Antibody changes tested against the N-terminal domain of a bacterial GspE protein

The target is the N-terminal domain-containing protein of GspE, a type II secretion system protein, from a Planctomycetota bacterium; the sequence shown may be one domain of a longer chain. The binder is an antibody Fv, a heavy-chain variable domain paired with a light-chain one. The structures and outcomes below were all computed, and no assay has tested any of them.

Target sequence: MTTRAPRMKFGQIAIMLGFVDEEQLDEALRVQRETSARGGRHKLLGLVMLELGMIDNAALIEILKRYEELESSVDETL
Starting binder sequence: VH: QVQLVQSGAEVKKPGASVKVSCKASGYTSTNIGVVWVRQAPGQGLEWMGDLTDDDDQKFYSENFKGRVTMTRDTSTSTVYMELSSLRSEDTAVYYCARIDPIRHIVDHWGQGTLVTVSS VL: DIQMTQSPSSLSASVGDRVTITCQASQDIFFQLSWYQQKPGKAPKLLIYYALNLADGVPSRFSGSGSGQDYTLTISSLQPEDFATYYCLQTYGDPYTFGQGTKLEIK

Predicted structure:
């Protein structure tokens, strides 16, 4: 369990970097929830976005790298 | 630096069970996701199942349905795989490998555990 | 189940050669493919993740390419330490499935 302190989530970073808008994020989240509700394996939001054609491979990696950087700094500030 | 350390080699008779441990170190979290993969002598890699870090989901290969049980001890950061009703065909090296909690990729492997089943 | 077919099953090459190994999935897997190197008596080691991306600490002579159903691992200039068996793994669908492996022998 990571800390309770807020940190940027994958979707927020994807919007901040300009790869998706809020409507696309909402659709990706809905697809992710529907997959889980059918008993499927939980799939990363970025992989759902990739499958839906909202982002390409390069965008996925850029968002993941930013997310990892923020995870590292949050440990120190929290 | 993530490390997965597995229990030592085992020699078993047909019909017995084996329980292989996989202990994680170098983590900041005790609830690891793990894939179990086996490799018979001279053969390729065969997925057996996995235990996720989220919601403790378990996925088992149909080839092992009913014979594989995976469990977790979060106090020691250890995952176990038990294979029952052993046969000579179960002679293999058994690997655990970590599912990275951020990228959900299989990125670090244990050293492997040789299980030999002989009469 | 998603079948992963690797080609070739084995090959021999000289130091300095460019080597390519392919994996074909039985359906689209949307880049959810990793490449592993396994040396005799050792555990597999991650080389490439999400089809295109070099794992940390892996030499830059390794690269991945492809999309859809067809993916390729390339070694641009083969080194003696690259003698190994190579596997692809798809993680798009359940169950996860490996290719059958490609044994690379150095002449």
């Amino acid at each position: 369990m990571t800390t309770r302190a807020p940190r940027m989530k994958f979707g927020q970073i994807a919007i901040m970097l300009g790869f998706v808008d809020e409507e696309q994020l909402d659709e990706a989240l809905r697809v992710q929830r529907e997959t889980s509700a059918r008993g499927g394996r939980h799939k990363l939001l970025g992989l759902v976005m990739l499958e839906l054609g909202m982002i390409d491979n390069a965008a996925l990696i850029e968002i993941l790298k930013r997310y990892e950087e923020l995870e590292s700094s949050v440990d120190e500030t929290l | 630096q993530v490390q997965l350390v597995q229990s030592g080699a085992e020699v078993k008779k047909p019909g017995a069970s084996v329980k292989v441990s996989c202990k994680a170190s170098g983590y900041t979290s005790t609830n690891i996701g793990v894939v179990w993969v086996r490799q018979a002598p001279g053969q390729g890699l065969e997925w057996m199942g996995d235990l996720t870090d989220d919601d403790d989901q378990k996925f088992y290969s149909e080839n092992f349905k009913g014979r594989v049980t995976m469990t977790r001890d979060t106090s020691t950061s250890t995952v176990y795989m038990e294979l029952s009703s052993l046969r000579s065909e179960d002679t293999a090296v058994y690997y655990c490998a970590r599912i990275d909690p951020i990228r959900h990729i299989v990125d670090h492997w244990g050293q492997g555990t040789l299980v030999t089943v002989s009469s | 189940d998603i079948q992963m077919t690797q080609s070739p099953s084995s090959l021999s090459a000289s130091v300095g050669d460019r080597v390519t190994i392919t994996c074909q999935a039985s359906q689209d897997i949307f880049f959810q493919l990793s490449w592993y190197q396994q040396k005799p008596g050792k555990a597999p080691k991650l080389l490439i993740y999400y089809a295109l991306n070099l794992a940390d600490g892996v030499p830059s002579r390794f690269s991945g390419s492809g999309s859809g159903q067809d993916y390729t691992l390339t070694i641009s200039s083969l080194q003696p330490e690259d003698f190994a068996t190579y596997y692809c793994l798809q993680t798009y669908g359940d169950p996860y499935t490996f290719g059958q492996g490609t044994k690379l022998e150095i002449k």

Residues are numbered sequentially along each chain. The site on the target combines helices with one loop. The helices offer a greasy patch (Leu47, Leu50, Leu60, Ile61, Leu64), polar Asn57, and an acidic stretch around Glu68 and Glu71 beside Tyr67. The loop, Gly39 to Leu44, carries positive charge on Arg41 and Lys43. In the starting model, the light chain covered most of the greasy patch with Phe31, Tyr49 and Tyr50, while its Asn53 hydrogen-bonded to target Asn57. Heavy-chain Asp50 and light-chain Asp94 formed salt bridges with target Arg41, and heavy-chain Arg103 formed one with target Glu68. Heavy-chain Asp100, however, sat near Glu68 with the same negative charge.

Each variant below was built on the best design up to that point, called the reference.

1. The first variant combined heavy-chain Phe59 to His, in CDR-H2, with light-chain Tyr49 to Val, in the framework beside CDR-L2. Predicted affinity fell, and the starting design remained the reference. Phe59 had rested against target Arg41; His59 kept that contact and added a hydrogen bond to the same arginine. Tyr49 had covered target Ile61, whereas Val49 reached nothing on the target. The smaller valine probably left part of the greasy patch uncovered, although the two changes were not tested apart.

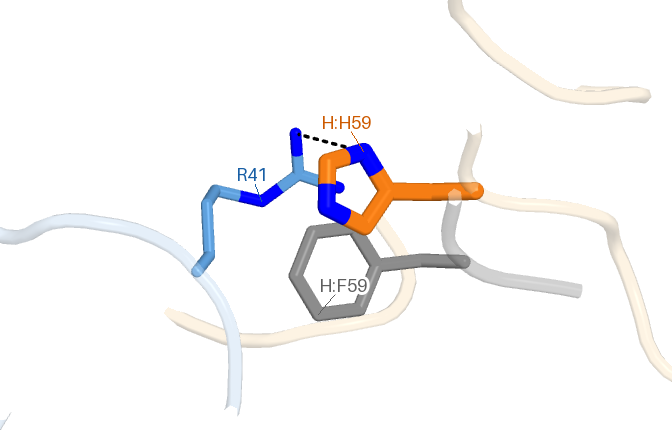
Heavy-chain Phe59 to His near target Arg41, with the old side chain in gray, the new one in orange and the target's residue in blue. Only one of the repeated predictions is pictured each time, with dashes for its possible hydrogen bonds; the description keeps to bonds found in a majority of the models.

2. Next came two light-chain changes, Gln32 to Ile in CDR-L1 and Asn53 to Val in CDR-L2. The pair was predicted to be very harmful, so it was not carried forward. In the reference, Gln32 lay against target Leu47, while Asn53 hydrogen-bonded to target Asn57 and touched Ile61. The model could not place the new pair reliably, so there are no new contacts to compare. Both replacements are purely greasy, and a valine side chain cannot make the hydrogen bond that Asn53 had offered; that loss may have contributed.

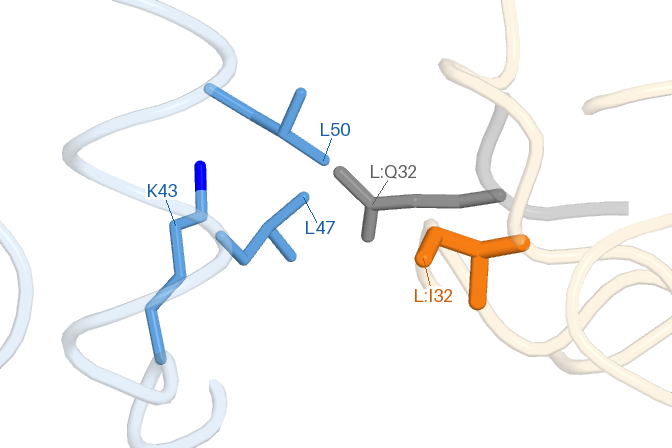
Light-chain Gln32 to Ile, shown with target Lys43, Leu47 and Leu50.

3. This variant carried a single change, heavy-chain Asp50 to Arg in CDR-H2. It was expected to hurt badly, and the reference was kept. Asp50 had formed a salt bridge with target Arg41, pairing negative with positive. The change put a second positive charge where the negative one had been, and the model no longer settled on a dependable arrangement. Repulsion between the two arginines is the likely reason.

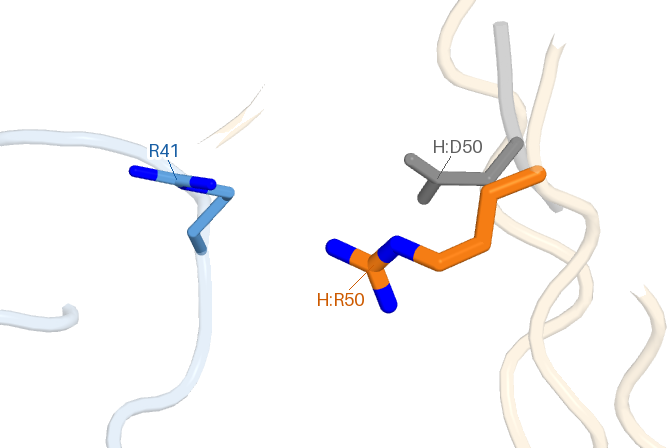
Heavy-chain Asp50 to Arg, shown with target Arg41.

4. Two light-chain changes were then made together: Gln32 to Trp in CDR-L1 and Tyr96 to Gln in CDR-L3. The modelled interaction became much weaker, and the variant was set aside. Gln32 had lain against target Leu47, and Tyr96 had both covered target Arg41 and hydrogen-bonded to it. Again the model gave no pose that could be trusted. Tryptophan is far bulkier than glutamine, and glutamine lacks the aromatic ring of tyrosine, so either change could have been costly; the result does not say which was.

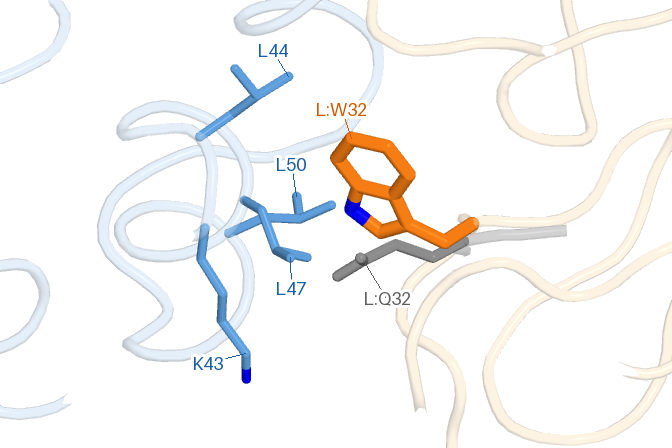
Light-chain Gln32 to Trp, shown with target Lys43, Leu44, Leu47 and Leu50.

5. Here light-chain Tyr92, in CDR-L3, was changed to His. Predicted affinity rose, and this variant became the new reference. Tyr92 had only rested against target Glu51. His92 kept that contact and added a hydrogen bond to Glu51, while its backbone hydrogen-bonded to target Lys43. Light-chain Phe31 also came to touch target Asn57. A smaller, polar ring probably suits this spot, which lies between a lysine and a glutamate, better than the larger tyrosine did.

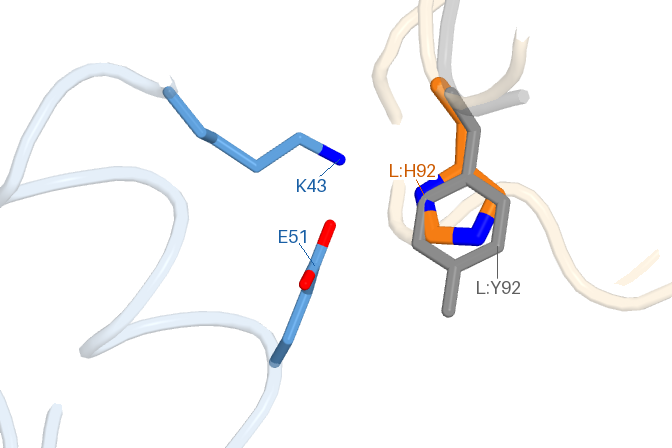
Light-chain Tyr92 to His, shown with target Lys43 and Glu51.

6. Two changes in CDR-H3 followed, heavy-chain Ile102 to Glu and heavy-chain His104 to Leu. Together they were predicted to be severely harmful, and the reference did not change. Ile102 had lain against target Tyr67 and Glu68. Glu102 still touched Tyr67 but brought a negative charge close to Glu68 and Glu71. His104 had made only slight contact with target Leu44, while Leu104 covered both His42 and Leu44. Since the leucine gained contact, the acid among acids is the likelier culprit, though no variant separated the two.

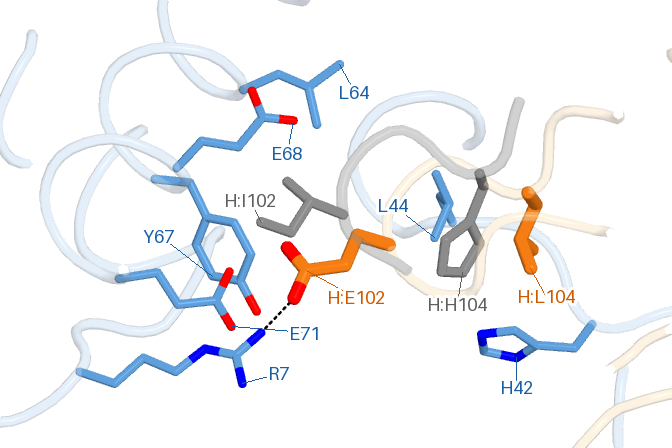
Heavy-chain Ile102 to Glu and His104 to Leu, shown with target Arg7, His42, Leu44, Leu64, Tyr67, Glu68 and Glu71.

7. The next variant changed light-chain Leu52, in CDR-L2, to Ser. It was predicted to be harmless, with the modelled interaction about as strong as before, and the reference stayed in place. Leu52 had rested against target Asn57; Ser52 hydrogen-bonded to it instead. In the same model, neighboring light-chain Asn53 lost its own hydrogen bond to Asn57, and heavy-chain Asp54 came to touch target His42. One polar contact may simply have replaced another.

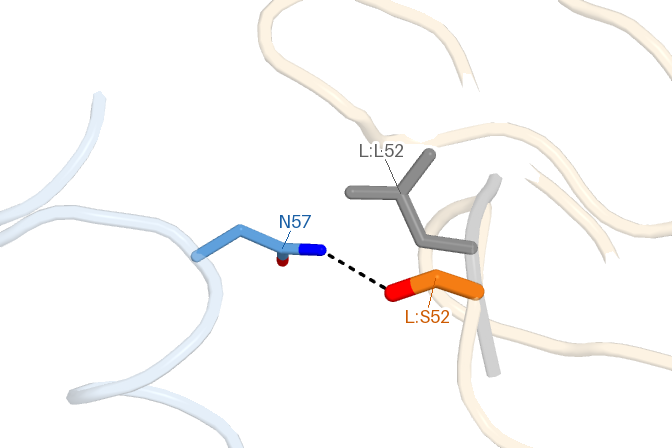
Light-chain Leu52 to Ser, shown with target Asn57.

8. Light-chain Phe31, in CDR-L1, was changed to Leu on its own. The modelled interaction got weaker, and the change was not kept. Phe31 had covered target Leu50 and Asn57, but Leu31 touched only Asn57. Leucine is also greasy, so the loss probably reflects its smaller size and missing ring rather than any clash of character.

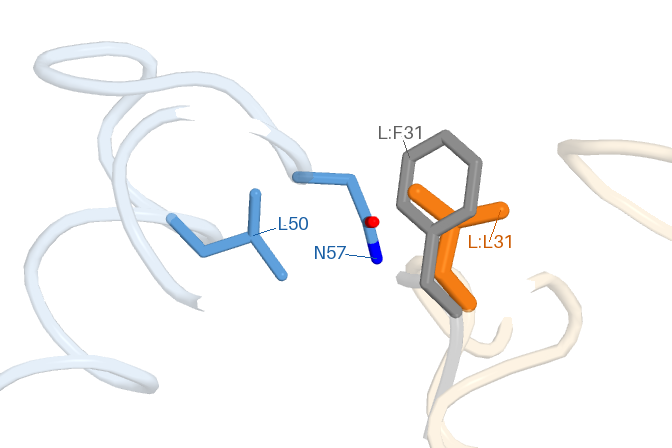
Light-chain Phe31 to Leu, shown with target Leu50 and Asn57.

9. This variant paired heavy-chain Asp54 to Tyr, in CDR-H2, with light-chain Asp94 to Thr, in CDR-L3. The pair was expected to help, and it was carried forward as the new reference. Asp54 had made no lasting contact with the target, whereas Tyr54 lay against target His42. Asp94 had formed a salt bridge with target Arg41, which Thr94 replaced with a hydrogen bond. The new aromatic contact with His42 is a plausible source of the gain, but the two changes were never tried separately.

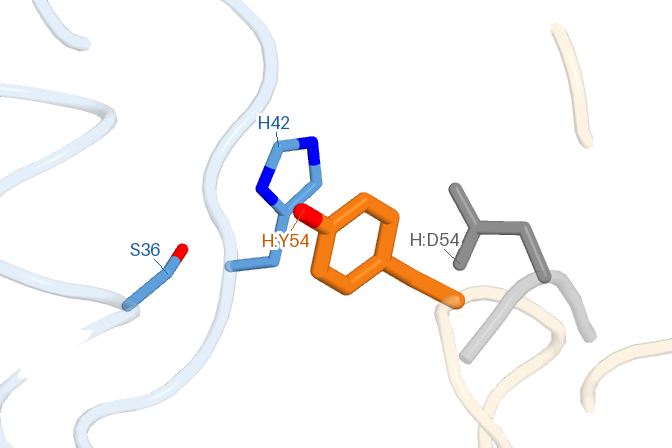
Heavy-chain Asp54 to Tyr, with the old binder laid onto the new pose, shown with target Ser36 and His42.

10. Two tryptophans were placed in CDR-H2, through heavy-chain Gln57 to Trp and heavy-chain Phe59 to Trp. Predicted affinity decreased, and the reference was retained. The Gln57 side chain had hydrogen-bonded to the backbone of target Gly40 and His42; Trp57 held on to nothing. Phe59 had covered target Arg41, which Trp59 only grazed. Light-chain Tyr49 and Tyr50 also lost their contact with target Ile61. The extra bulk probably fitted poorly against this loop, though the share of each change is unknown.

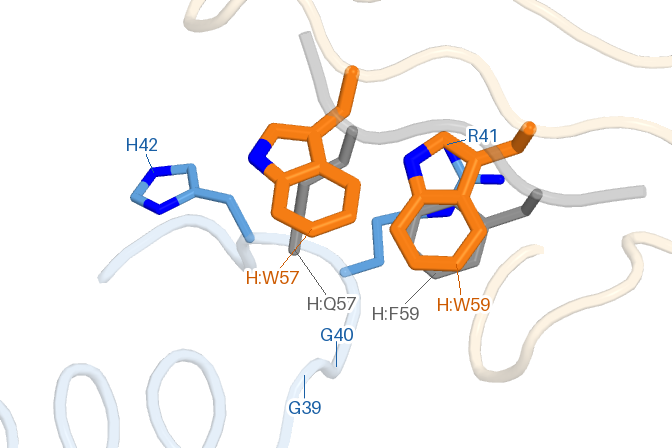
Heavy-chain Gln57 to Trp and Phe59 to Trp, shown with target Gly39, Gly40, Arg41 and His42.

11. Heavy-chain Asp100, in CDR-H3, was changed to Asn. Predicted affinity barely moved, so the reference was left alone. Asp100 had placed its negative charge near target Glu68, and Asn100 removed that charge without finding a contact of its own. Relief from repulsion might have been expected to help, but on its own it made little difference here.

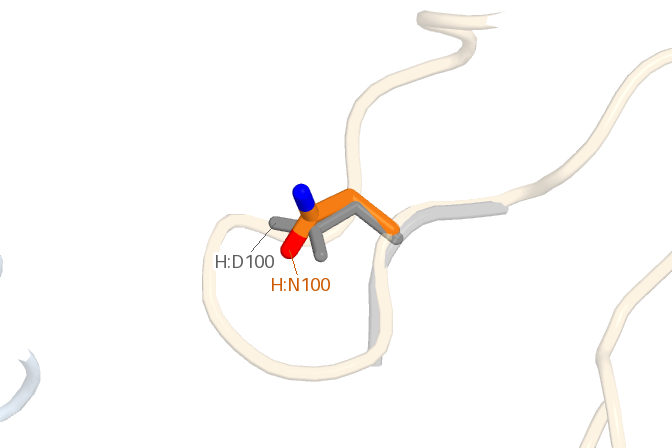
Heavy-chain Asp100 to Asn, with no target residue close enough to be drawn.

12. In CDR-L1, light-chain Phe30 to Arg was combined with light-chain Phe31 to Leu. The modelled interaction weakened greatly, and neither change was adopted. Arg30 still touched target Glu51, as Phe30 had, and its side chain hydrogen-bonded to the backbone there. Leu31 again lost target Leu50 while keeping Asn57, and light-chain His92 lost its hydrogen bond to target Lys43. Phe31 to Leu had already been harmful alone, though less so, which suggests that the arginine added to the damage. The contacts it made do not show why.

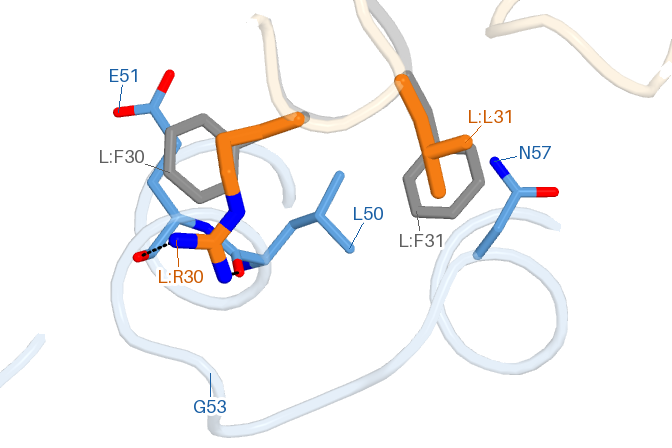
Light-chain Phe30 to Arg and Phe31 to Leu, shown with target Leu50, Glu51, Gly53 and Asn57.

13. Two conservative changes came together: heavy-chain Asp50 to Glu in CDR-H2 and light-chain Phe31 to Tyr in CDR-L1. They were predicted to be harmful as a pair, and the reference held. Glu50 kept the salt bridge with target Arg41, and Tyr31 still covered Leu50 and Asn57. Elsewhere, heavy-chain His104 gained contacts with Arg41 and Leu47, while heavy-chain Arg103, light-chain Tyr49 and light-chain His92 each lost one. The direct contacts do not explain the fall; the longer acid or the added hydroxyl may have disturbed the surroundings.

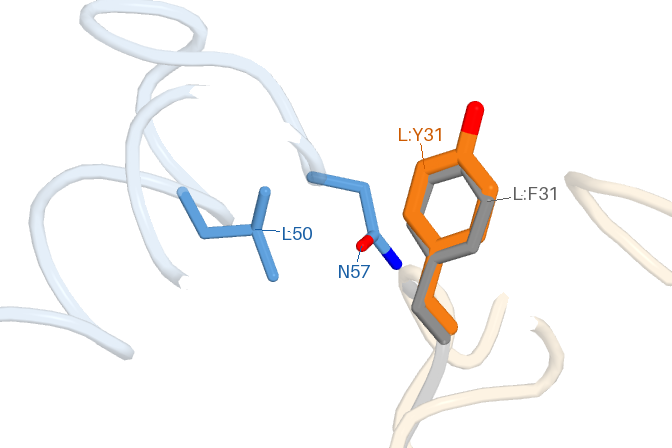
Light-chain Phe31 to Tyr, shown with target Leu50 and Asn57.

14. Heavy-chain Gln57 to Leu, in CDR-H2, was tried alongside light-chain Phe31 to Leu, in CDR-L1. This variant was expected to hurt, and the reference was unchanged. Gln57 had hydrogen-bonded through its side chain to the backbone of target Gly40 and His42, but Leu57 merely brushed Gly40. Leu31 this time kept both Leu50 and Asn57. Leucine cannot replace the hydrogen bonds of glutamine, which probably mattered, but Phe31 to Leu had been harmful alone and may account for some or all of the loss.

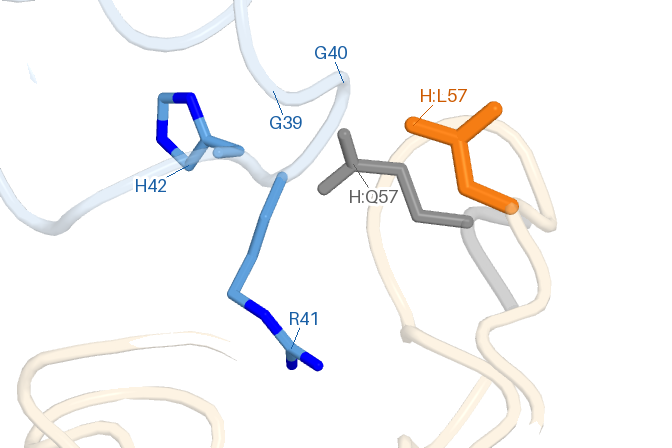
Heavy-chain Gln57 to Leu, shown with target Gly39, Gly40, Arg41 and His42.

15. Two CDR-H3 changes were made, heavy-chain Asp100 to Asn and heavy-chain Arg103 to Tyr. Predicted affinity increased, and the variant became the reference. Arg103 had held target Glu68 through a salt bridge; Tyr103 hydrogen-bonded to Glu68 instead and also covered target Leu64. Asn100 once more touched nothing. Because that change had been neutral alone, most of the gain probably belongs to the tyrosine, whose ring can serve a greasy neighbor and whose hydroxyl can serve a polar one. The two may also work better together.

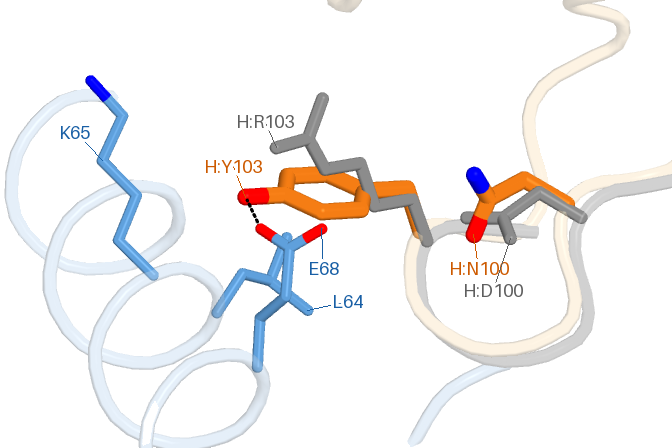
Heavy-chain Arg103 to Tyr and Asp100 to Asn, shown with target Leu64, Lys65 and Glu68.

16. Heavy-chain Tyr103 to Glu, in CDR-H3, was joined by light-chain Thr94 to Gly, in CDR-L3. Predicted affinity fell, and the reference was not replaced. Tyr103 had covered target Leu64 and hydrogen-bonded to Glu68; Glu103 lost Leu64 and set one negative charge against another at Glu68. Thr94 had hydrogen-bonded to target Arg41, and Gly94 still did so through its backbone. Repulsion at Glu68 is the likelier cause, but the glycine was not tested alone.

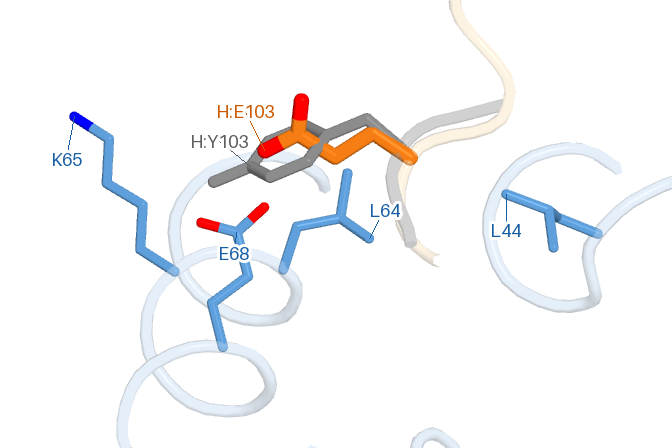
Heavy-chain Tyr103 to Glu, shown with target Leu44, Leu64, Lys65 and Glu68.

The best design overall was therefore the variant from paragraph 15. It differs from the start by heavy-chain Asp54 to Tyr, Asp100 to Asn and Arg103 to Tyr, and by light-chain Tyr92 to His and Asp94 to Thr. Its predicted affinity is far higher than that of the starting design, and its interface is modelled with confidence.

Final binder sequence: VH: QVQLVQSGAEVKKPGASVKVSCKASGYTSTNIGVVWVRQAPGQGLEWMGDLTDYDDQKFYSENFKGRVTMTRDTSTSTVYMELSSLRSEDTAVYYCARINPIYHIVDHWGQGTLVTVSS VL: DIQMTQSPSSLSASVGDRVTITCQASQDIFFQLSWYQQKPGKAPKLLIYYALNLADGVPSRFSGSGSGQDYTLTISSLQPEDFATYYCLQTHGTPYTFGQGTKLEIK

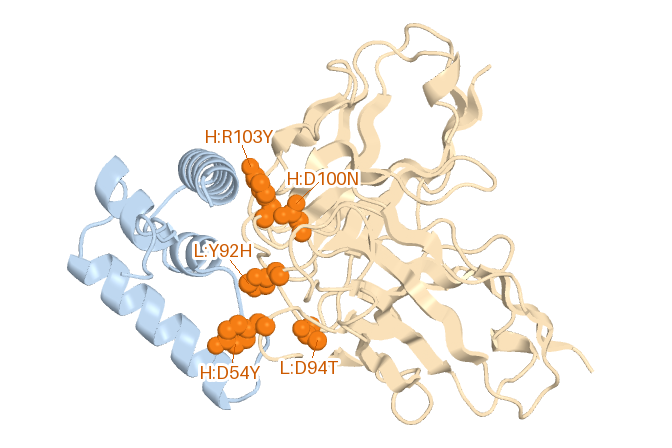
The whole final complex, with the target in pale blue, the binder in pale orange and the side chains that differ from the start as orange spheres.

What this target wants from a binder, as far as the predictions go, is a different chemistry on each side of the site. At target Arg41, they favor an acid at heavy-chain position 50: arginine there was very harmful, and even glutamate came with a loss, though alongside another change. Beside it, heavy-chain Phe59 and light-chain Tyr96 offer aromatic cover, and the variants that replaced them all fell, always with a second change present. Light-chain position 94 seems to need only a small polar residue, since threonine was part of a gain.

Along the rest of the loop, the predictions favor glutamine at heavy-chain position 57, where both greasy replacements belonged to weaker variants, and tyrosine at position 54, against His42. Near Glu68 and Glu71, they favor a greasy residue at heavy-chain position 102 and tyrosine at 103. Acids at either place should be avoided.

On the light-chain side, phenylalanine at position 31 has the clearest support, because leucine alone was harmful. Histidine suits position 92, and glutamine looks worth keeping at 32, where both greasy replacements appeared in badly weakened pairs. Position 52 is more forgiving, as leucine and serine came out level. Whether any of these antibodies really binds remains unknown.